The target was a YCII-related domain-containing protein from Actinomycetota.

Target sequence: MAKYVLLYQGGSVPQTPEEGKKVTDAWMAWFGAAGDAILDPGNAFGAESAEGADIPPSRVNGYTIVKADSSDQVEGLLKGHPHLSAGGRIEIHETVDM

Starting minibinder sequence: SRLDEEFAEMTDEDLDRLFQSMERGDPRAASLLMKIGRELSDERFREFVERLREYANRRIREAEERGDYELAEYYREEMEFILGFLEFARRQ

All structures were modelled and all effects on binding were predicted from those models, not measured.

The first mutant carried R24T, in helix 2 of the binder, where Arg24 only grazed the target's Pro14 and Gly20. With R24T in the sequence, predicted affinity was far lower, and the starting design remained the parent sequence. Thr24 grazed the same residues. Elsewhere, the salt bridge to target Lys21 passed from binder Glu23 to Glu78, binder Leu33 reached target Met28, and binder Met34 left target Ile38. These shifts did not clearly explain so large a loss.

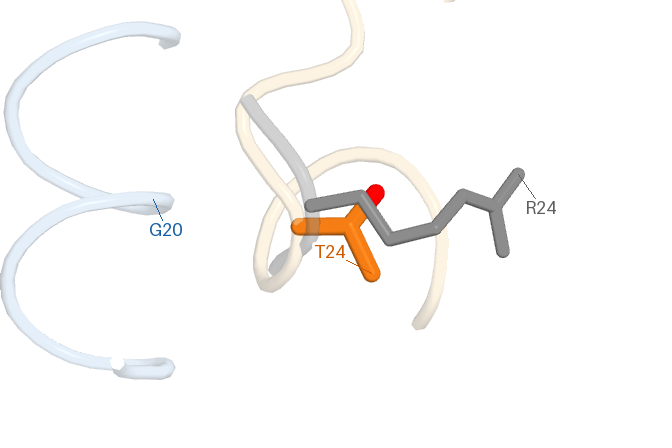
R24T beside target Gly20, with the old side chain in gray, the new one in orange and the target residue in blue. Each close-up shows one of several predicted models, with close polar atoms joined by dashes; only those that persist from model to model count as bonds in the text.

E78G replaced a helix 5 glutamate that lay near the like charge of target Asp25. According to the prediction, this mutant bound much worse than the parent sequence, and it was dropped. Gly78 made no stable contact, and binder Met22 and Glu23 lost their interactions with target Lys21. Glycine tends to destabilize helices, which may have outweighed any relief from repulsion.

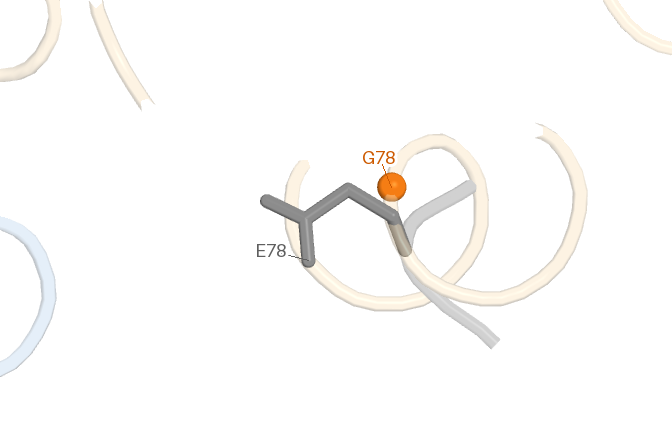
E78G, with the old binder laid onto the new pose and no target residue near enough to draw.

E23D/A30E altered two helices. Binder Glu23, in helix 2, had rested against target Pro17 and formed a salt bridge with Lys21, while Ala30, in helix 3, had nestled among target Trp27, Met28 and Phe31. Judged against the parent sequence, the mutant's modelled hold was far looser, and neither mutation was kept. It could not be placed reliably on the target. Forcing a carboxylate into a hydrophobic patch was a plausible cause, but shortening residue 23 could also have contributed.

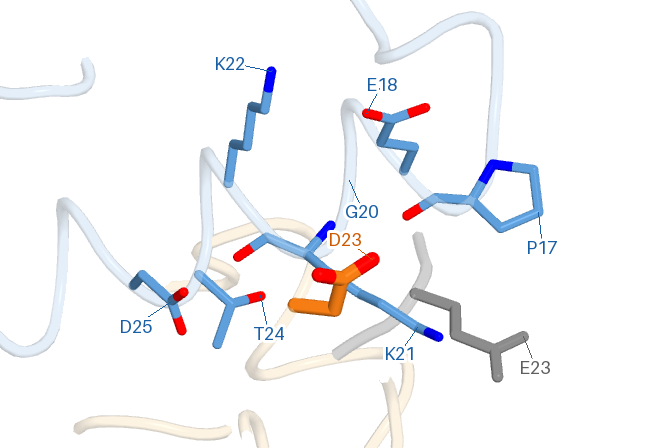
E23D, laid onto the earlier design's pose, with target Pro17, Glu18, Gly20, Lys21, Lys22, Thr24 and Asp25.

R28N changed a helix 3 arginine that leaned on target Ala44. Once R28N was in place, computed affinity was higher, and this mutant became the parent sequence. Asn28 stayed against Ala44 and added a hydrogen bond to its backbone. Binder Lys35 also gained a hydrogen bond to target Asn43, and binder Phe88 and Gln92 reached target Gly35 and Asp36, respectively. A short amide probably suited the backbone of this target loop better than a long, flexible arginine did.

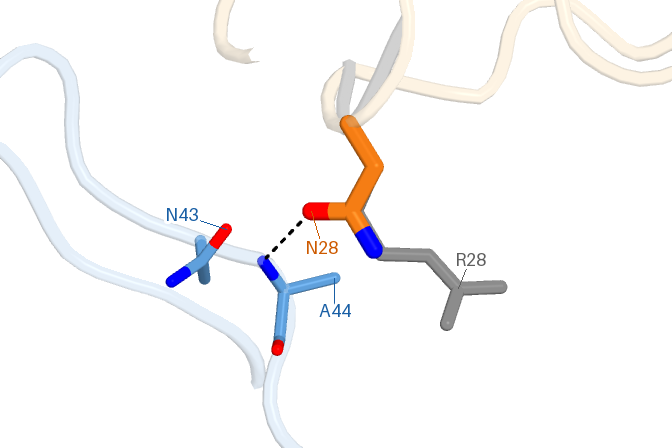
R28N with target Asn43 and Ala44.

E23R reversed the charge of binder Glu23, which in the current parent sequence touched target Pro17 and Lys21. The mutant was predicted to bind better, and E23R was carried forward alongside R28N. Arg23 kept only the Pro17 contact. Target Lys21 now formed a salt bridge with binder Glu78, and binder Glu70 came near the like charge of target Glu18. Arginine may have freed Lys21 to pair with helix 5 while its long side chain still covered Pro17. The same pairing had appeared with R24T, however, so it did not by itself guarantee a gain.

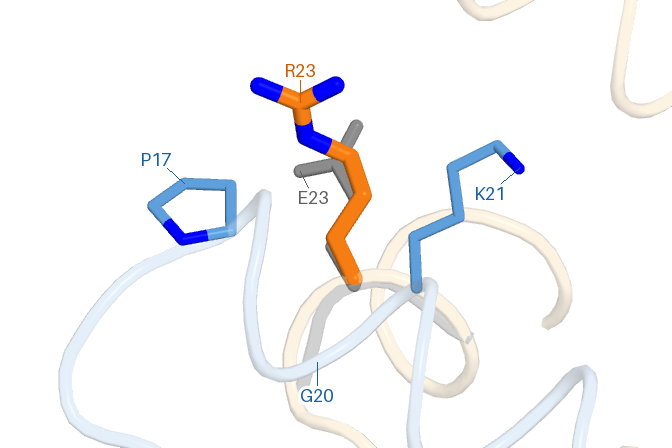
E23R with target Pro17, Gly20 and Lys21.

E77V replaced a helix 5 glutamate that only brushed target Lys21. Relative to the parent sequence, the predicted grip was looser, and the mutation was set aside. Val77 also brushed Lys21, and binder Glu70 was no longer close to target Glu18. The contacts offered little explanation, though losing a negative charge near the lysine, or placing a β-branched residue in a helix, could have been costly.

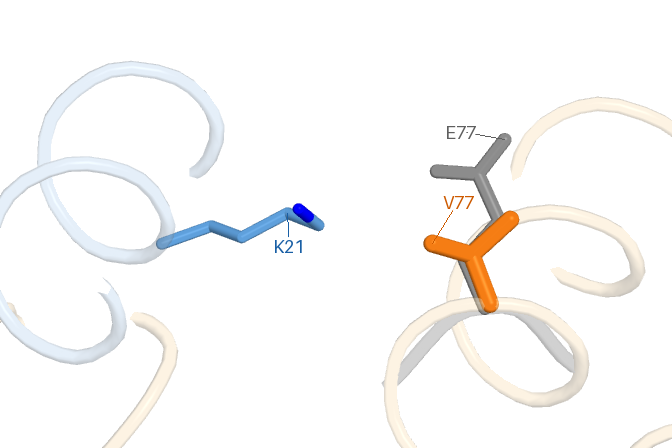
E77V with target Lys21.

Y74F removed the hydroxyl from binder Tyr74, a helix 5 residue that lay against target Lys21. With Y74F present, expected affinity was lower, so the tyrosine stayed. Phe74 still lay against Lys21, and no other contact changed. The hydroxyl may have offered a more polar setting for the lysine, but no specific hydrogen bond supported that idea.

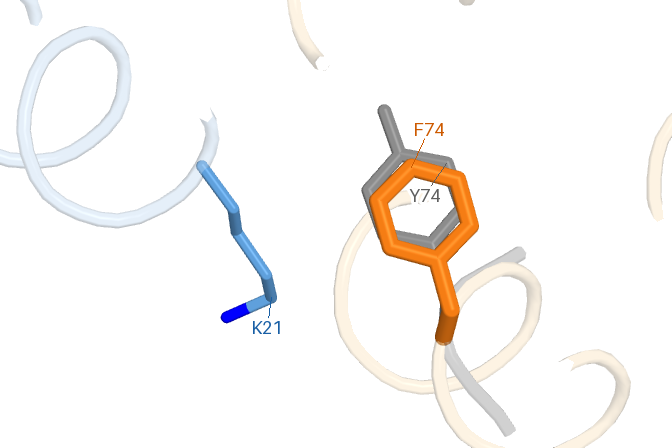
Y74F with target Lys21.

R23A cut binder Arg23, which touched target Pro17, down to a methyl group. The prediction had this mutant binding far worse than the parent sequence, and Arg23 was retained. Ala23 still touched Pro17, so the contacts alone did not account for the drop. A long side chain probably covered more surface there, and the positive charge may have suited a target that is acidic overall.

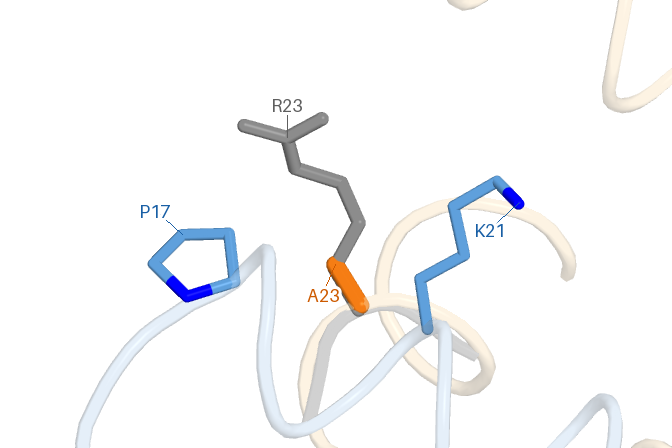
R23A with target Pro17 and Lys21.

K35M/F85I combined a mutation in helix 3, where Lys35 rested on target Pro41, with one in helix 5, where Phe85 pressed against target Met28 and Phe31. Compared with the parent sequence, the computed hold was much weaker, and the pair was discarded. No dependable binding arrangement emerged. Isoleucine may have underfilled the space left by the ring, and methionine removed a positive charge near the loop bearing target Asp40, but the two effects could not be separated.

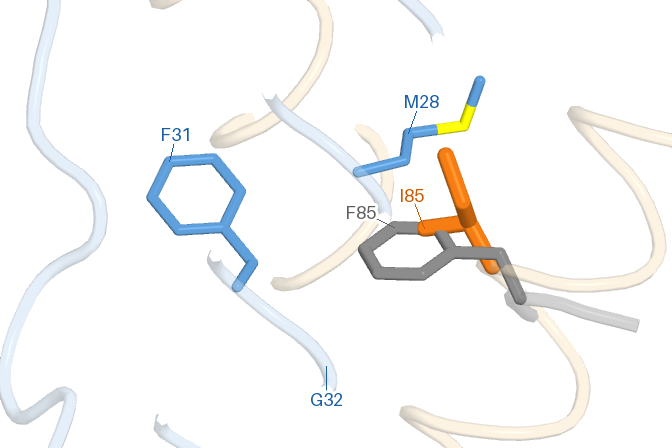
F85I, laid onto the earlier design's pose, with target Met28, Phe31 and Gly32.

E78N/F85Y changed two helix 5 residues. Glu78 had paired with target Lys21 while lying near Asp25, and Phe85 had covered target Met28 and Phe31. Once both were introduced, predicted affinity fell steeply, and the parent sequence stood. Asn78 had no lasting contact. Tyr85 left Phe31, hydrogen-bonded to target Lys21 and Asp25, and touched Thr24 and Met28. Binder Met34 shifted from target Ile38 and Pro41 toward Met28, and binder Met22 no longer rested on target Thr24. The hydroxyl may have drawn the ring toward polar partners and displaced the interface, although the lost salt bridge was another candidate.

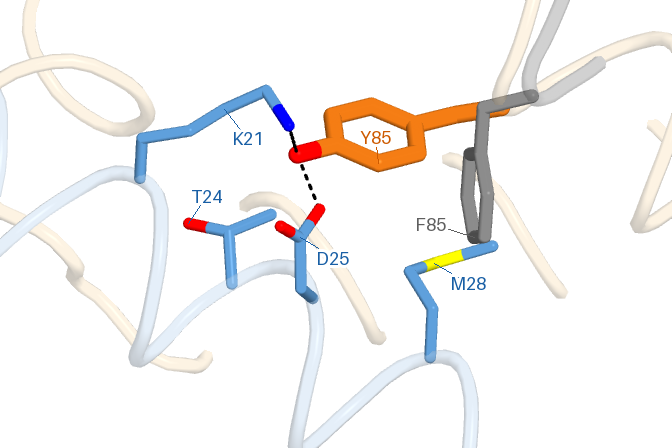
F85Y, with the old binder laid onto the new pose, beside target Lys21, Thr24, Asp25 and Met28.

S31H/E78K replaced helix 3 Ser31, which touched target Pro41 and hydrogen-bonded to the Gly42 backbone, together with Glu78, the partner of target Lys21. By the prediction, the mutant bound much worse than the parent sequence, and it was not kept. Its position on the target was uncertain. Histidine may have been too bulky so close to the loop, and Lys78 could have repelled target Lys21. Neither mutation was tested alone.

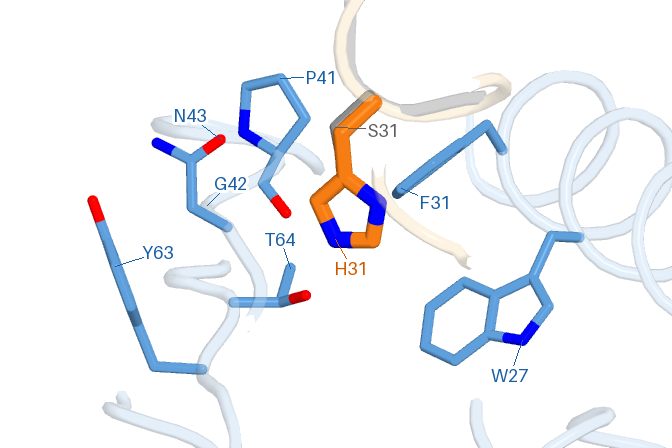
S31H with target Trp27, Phe31, Pro41, Gly42, Asn43, Tyr63 and Thr64.

Y74D put a short acid in place of the binder tyrosine lying against target Lys21. Set against the parent sequence, the modelled hold was looser, and Tyr74 again stayed. Asp74 found no steady partner, although binder Leu33 reached target Met28 and binder Glu70 moved away from target Glu18. Taken with Y74F, this suggested that both the reach of the ring and its hydroxyl mattered, and that a complementary charge was no substitute.

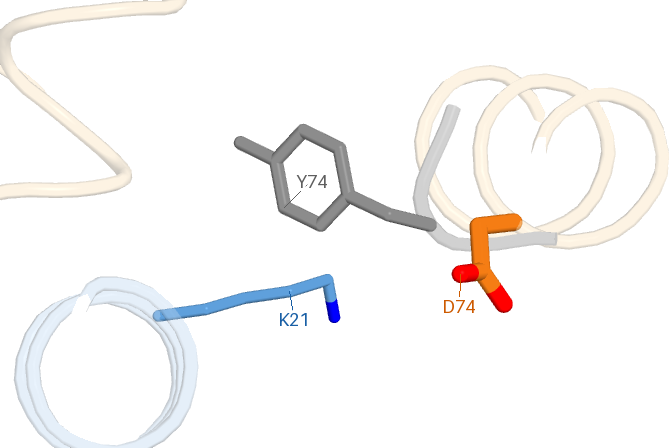
Y74D with target Lys21.

K35R/F88H changed binder Lys35, which rested on target Pro41, and helix 5 Phe88, which lay over target Gly32 and Gly35. With the pair in the sequence, predicted affinity was higher, and this mutant became the parent sequence. Arg35 kept Pro41 and added a salt bridge to target Asp40, with hydrogen bonds to Asn43 and the Gly42 backbone. His88 stayed on Gly32 and hydrogen-bonded to its backbone, while binder Arg38 lost a hydrogen bond to the backbone of target Gly35. A guanidinium group can engage several acceptors at once, which probably suited this loop, but the gain could not be assigned to either mutation alone.

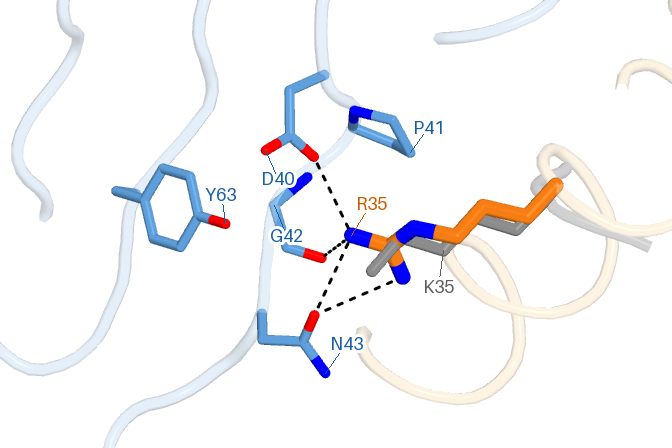
K35R with target Asp40, Pro41, Gly42, Asn43 and Tyr63.

F81M replaced a helix 5 ring that sat against target Asp25 and Met28. According to the prediction, the mutant bound about as well as the parent sequence, which was retained. Met81 touched the same residues, although binder Ile82 lost target Met28 and binder Gln92 lost its hydrogen bond to the backbone of target Asp36. A sizeable hydrophobic side chain seemed sufficient here, whether aromatic or not.

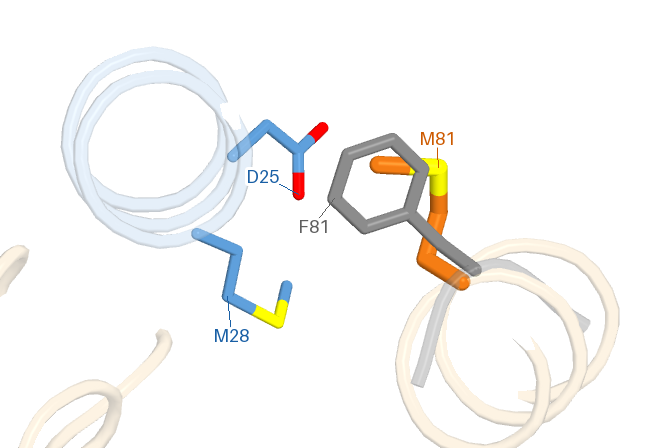
F81M with target Asp25 and Met28.

N28S/M34T shortened two helix 3 residues. Asn28 had touched target Asn43 and hydrogen-bonded to the Ala44 backbone, and Met34 had spanned target Phe31, Ile38 and Pro41. The computed hold was neither appreciably firmer nor looser, and the parent sequence was unchanged. Ser28 kept the backbone bond and added one to Asn43, whereas Thr34 reached only Pro41. Binder Ser31 gained a hydrogen bond to the Pro41 backbone, and binder Gln92 switched its bond from target Asp36 to Gly32. New polar contacts may have offset the lost packing, or both mutations may have been nearly neutral.

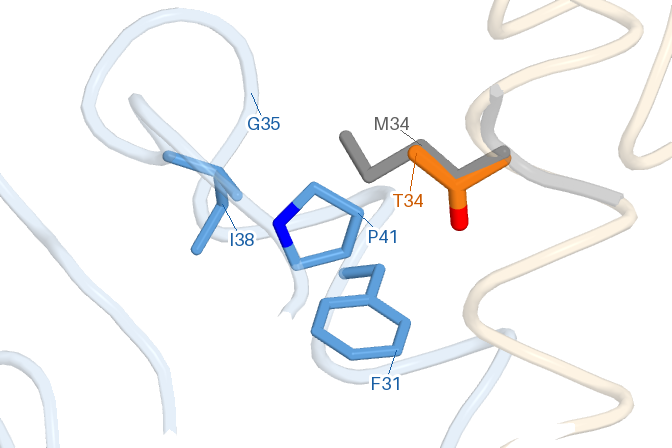
M34T with target Phe31, Gly35, Ile38 and Pro41.

A30S added a hydroxyl to binder Ala30, which was tucked against target Trp27, Met28 and Phe31. Once A30S was in the sequence, expected affinity was far lower, and alanine was kept. The model gave no trustworthy placement from which to read new contacts. This hydrophobic site probably could not accommodate a polar group, a reading that also fitted the earlier mutant containing A30E.

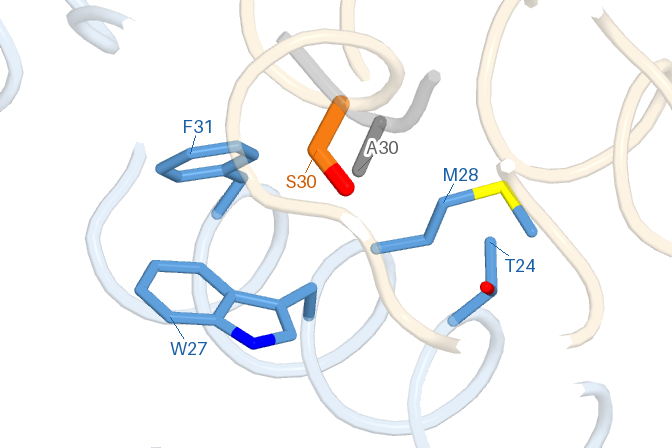
A30S, laid onto the earlier design's pose, with target Thr24, Trp27, Met28 and Phe31.

The best design overall carried E23R/R28N/K35R/F88H. It was predicted to bind far better than the starting design, and its interface was modelled with confidence.

Final sequence: SRLDEEFAEMTDEDLDRLFQSMRRGDPNAASLLMRIGRELSDERFREFVERLREYANRRIREAEERGDYELAEYYREEMEFILGFLEHARRQ

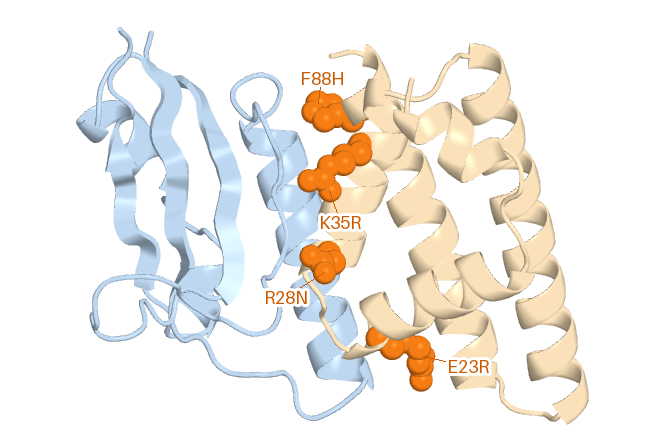
The whole final complex, with the target in pale blue, the binder in pale orange and the side chains that differ from the start as orange spheres.

The predictions favored a binder that met the target's Trp27, Met28 and Phe31 with a nonpolar center, built from a small Ala30 and the ring of Phe85. Nearby binder positions were more tolerant: 81 accepted phenylalanine or methionine, and 34 accepted threonine for methionine, at least alongside N28S. Along the target loop from Asp40 to Ala44, the predictions favored hydrogen-bonding side chains, namely a short polar residue at binder position 28, serine at 31 and arginine at 35. That arginine was tested only together with His88, which bonded to the backbone of target Gly32. At the other end of the interface, the preferred arrangement put binder Arg23 on target Pro17 and gathered binder Tyr74, Glu77 and Glu78 around target Lys21.

The predictions argued against polarity at binder position 30, a short side chain at 23, and the tested replacements of Tyr74, Glu77 and Glu78. Histidine at 31, methionine at 35, and isoleucine or tyrosine at 85 were also suspect, though seen only in double mutants. Binder Arg24 appeared worth keeping despite its marginal contact, a reminder that a residue that hardly touches the target is not necessarily free to change.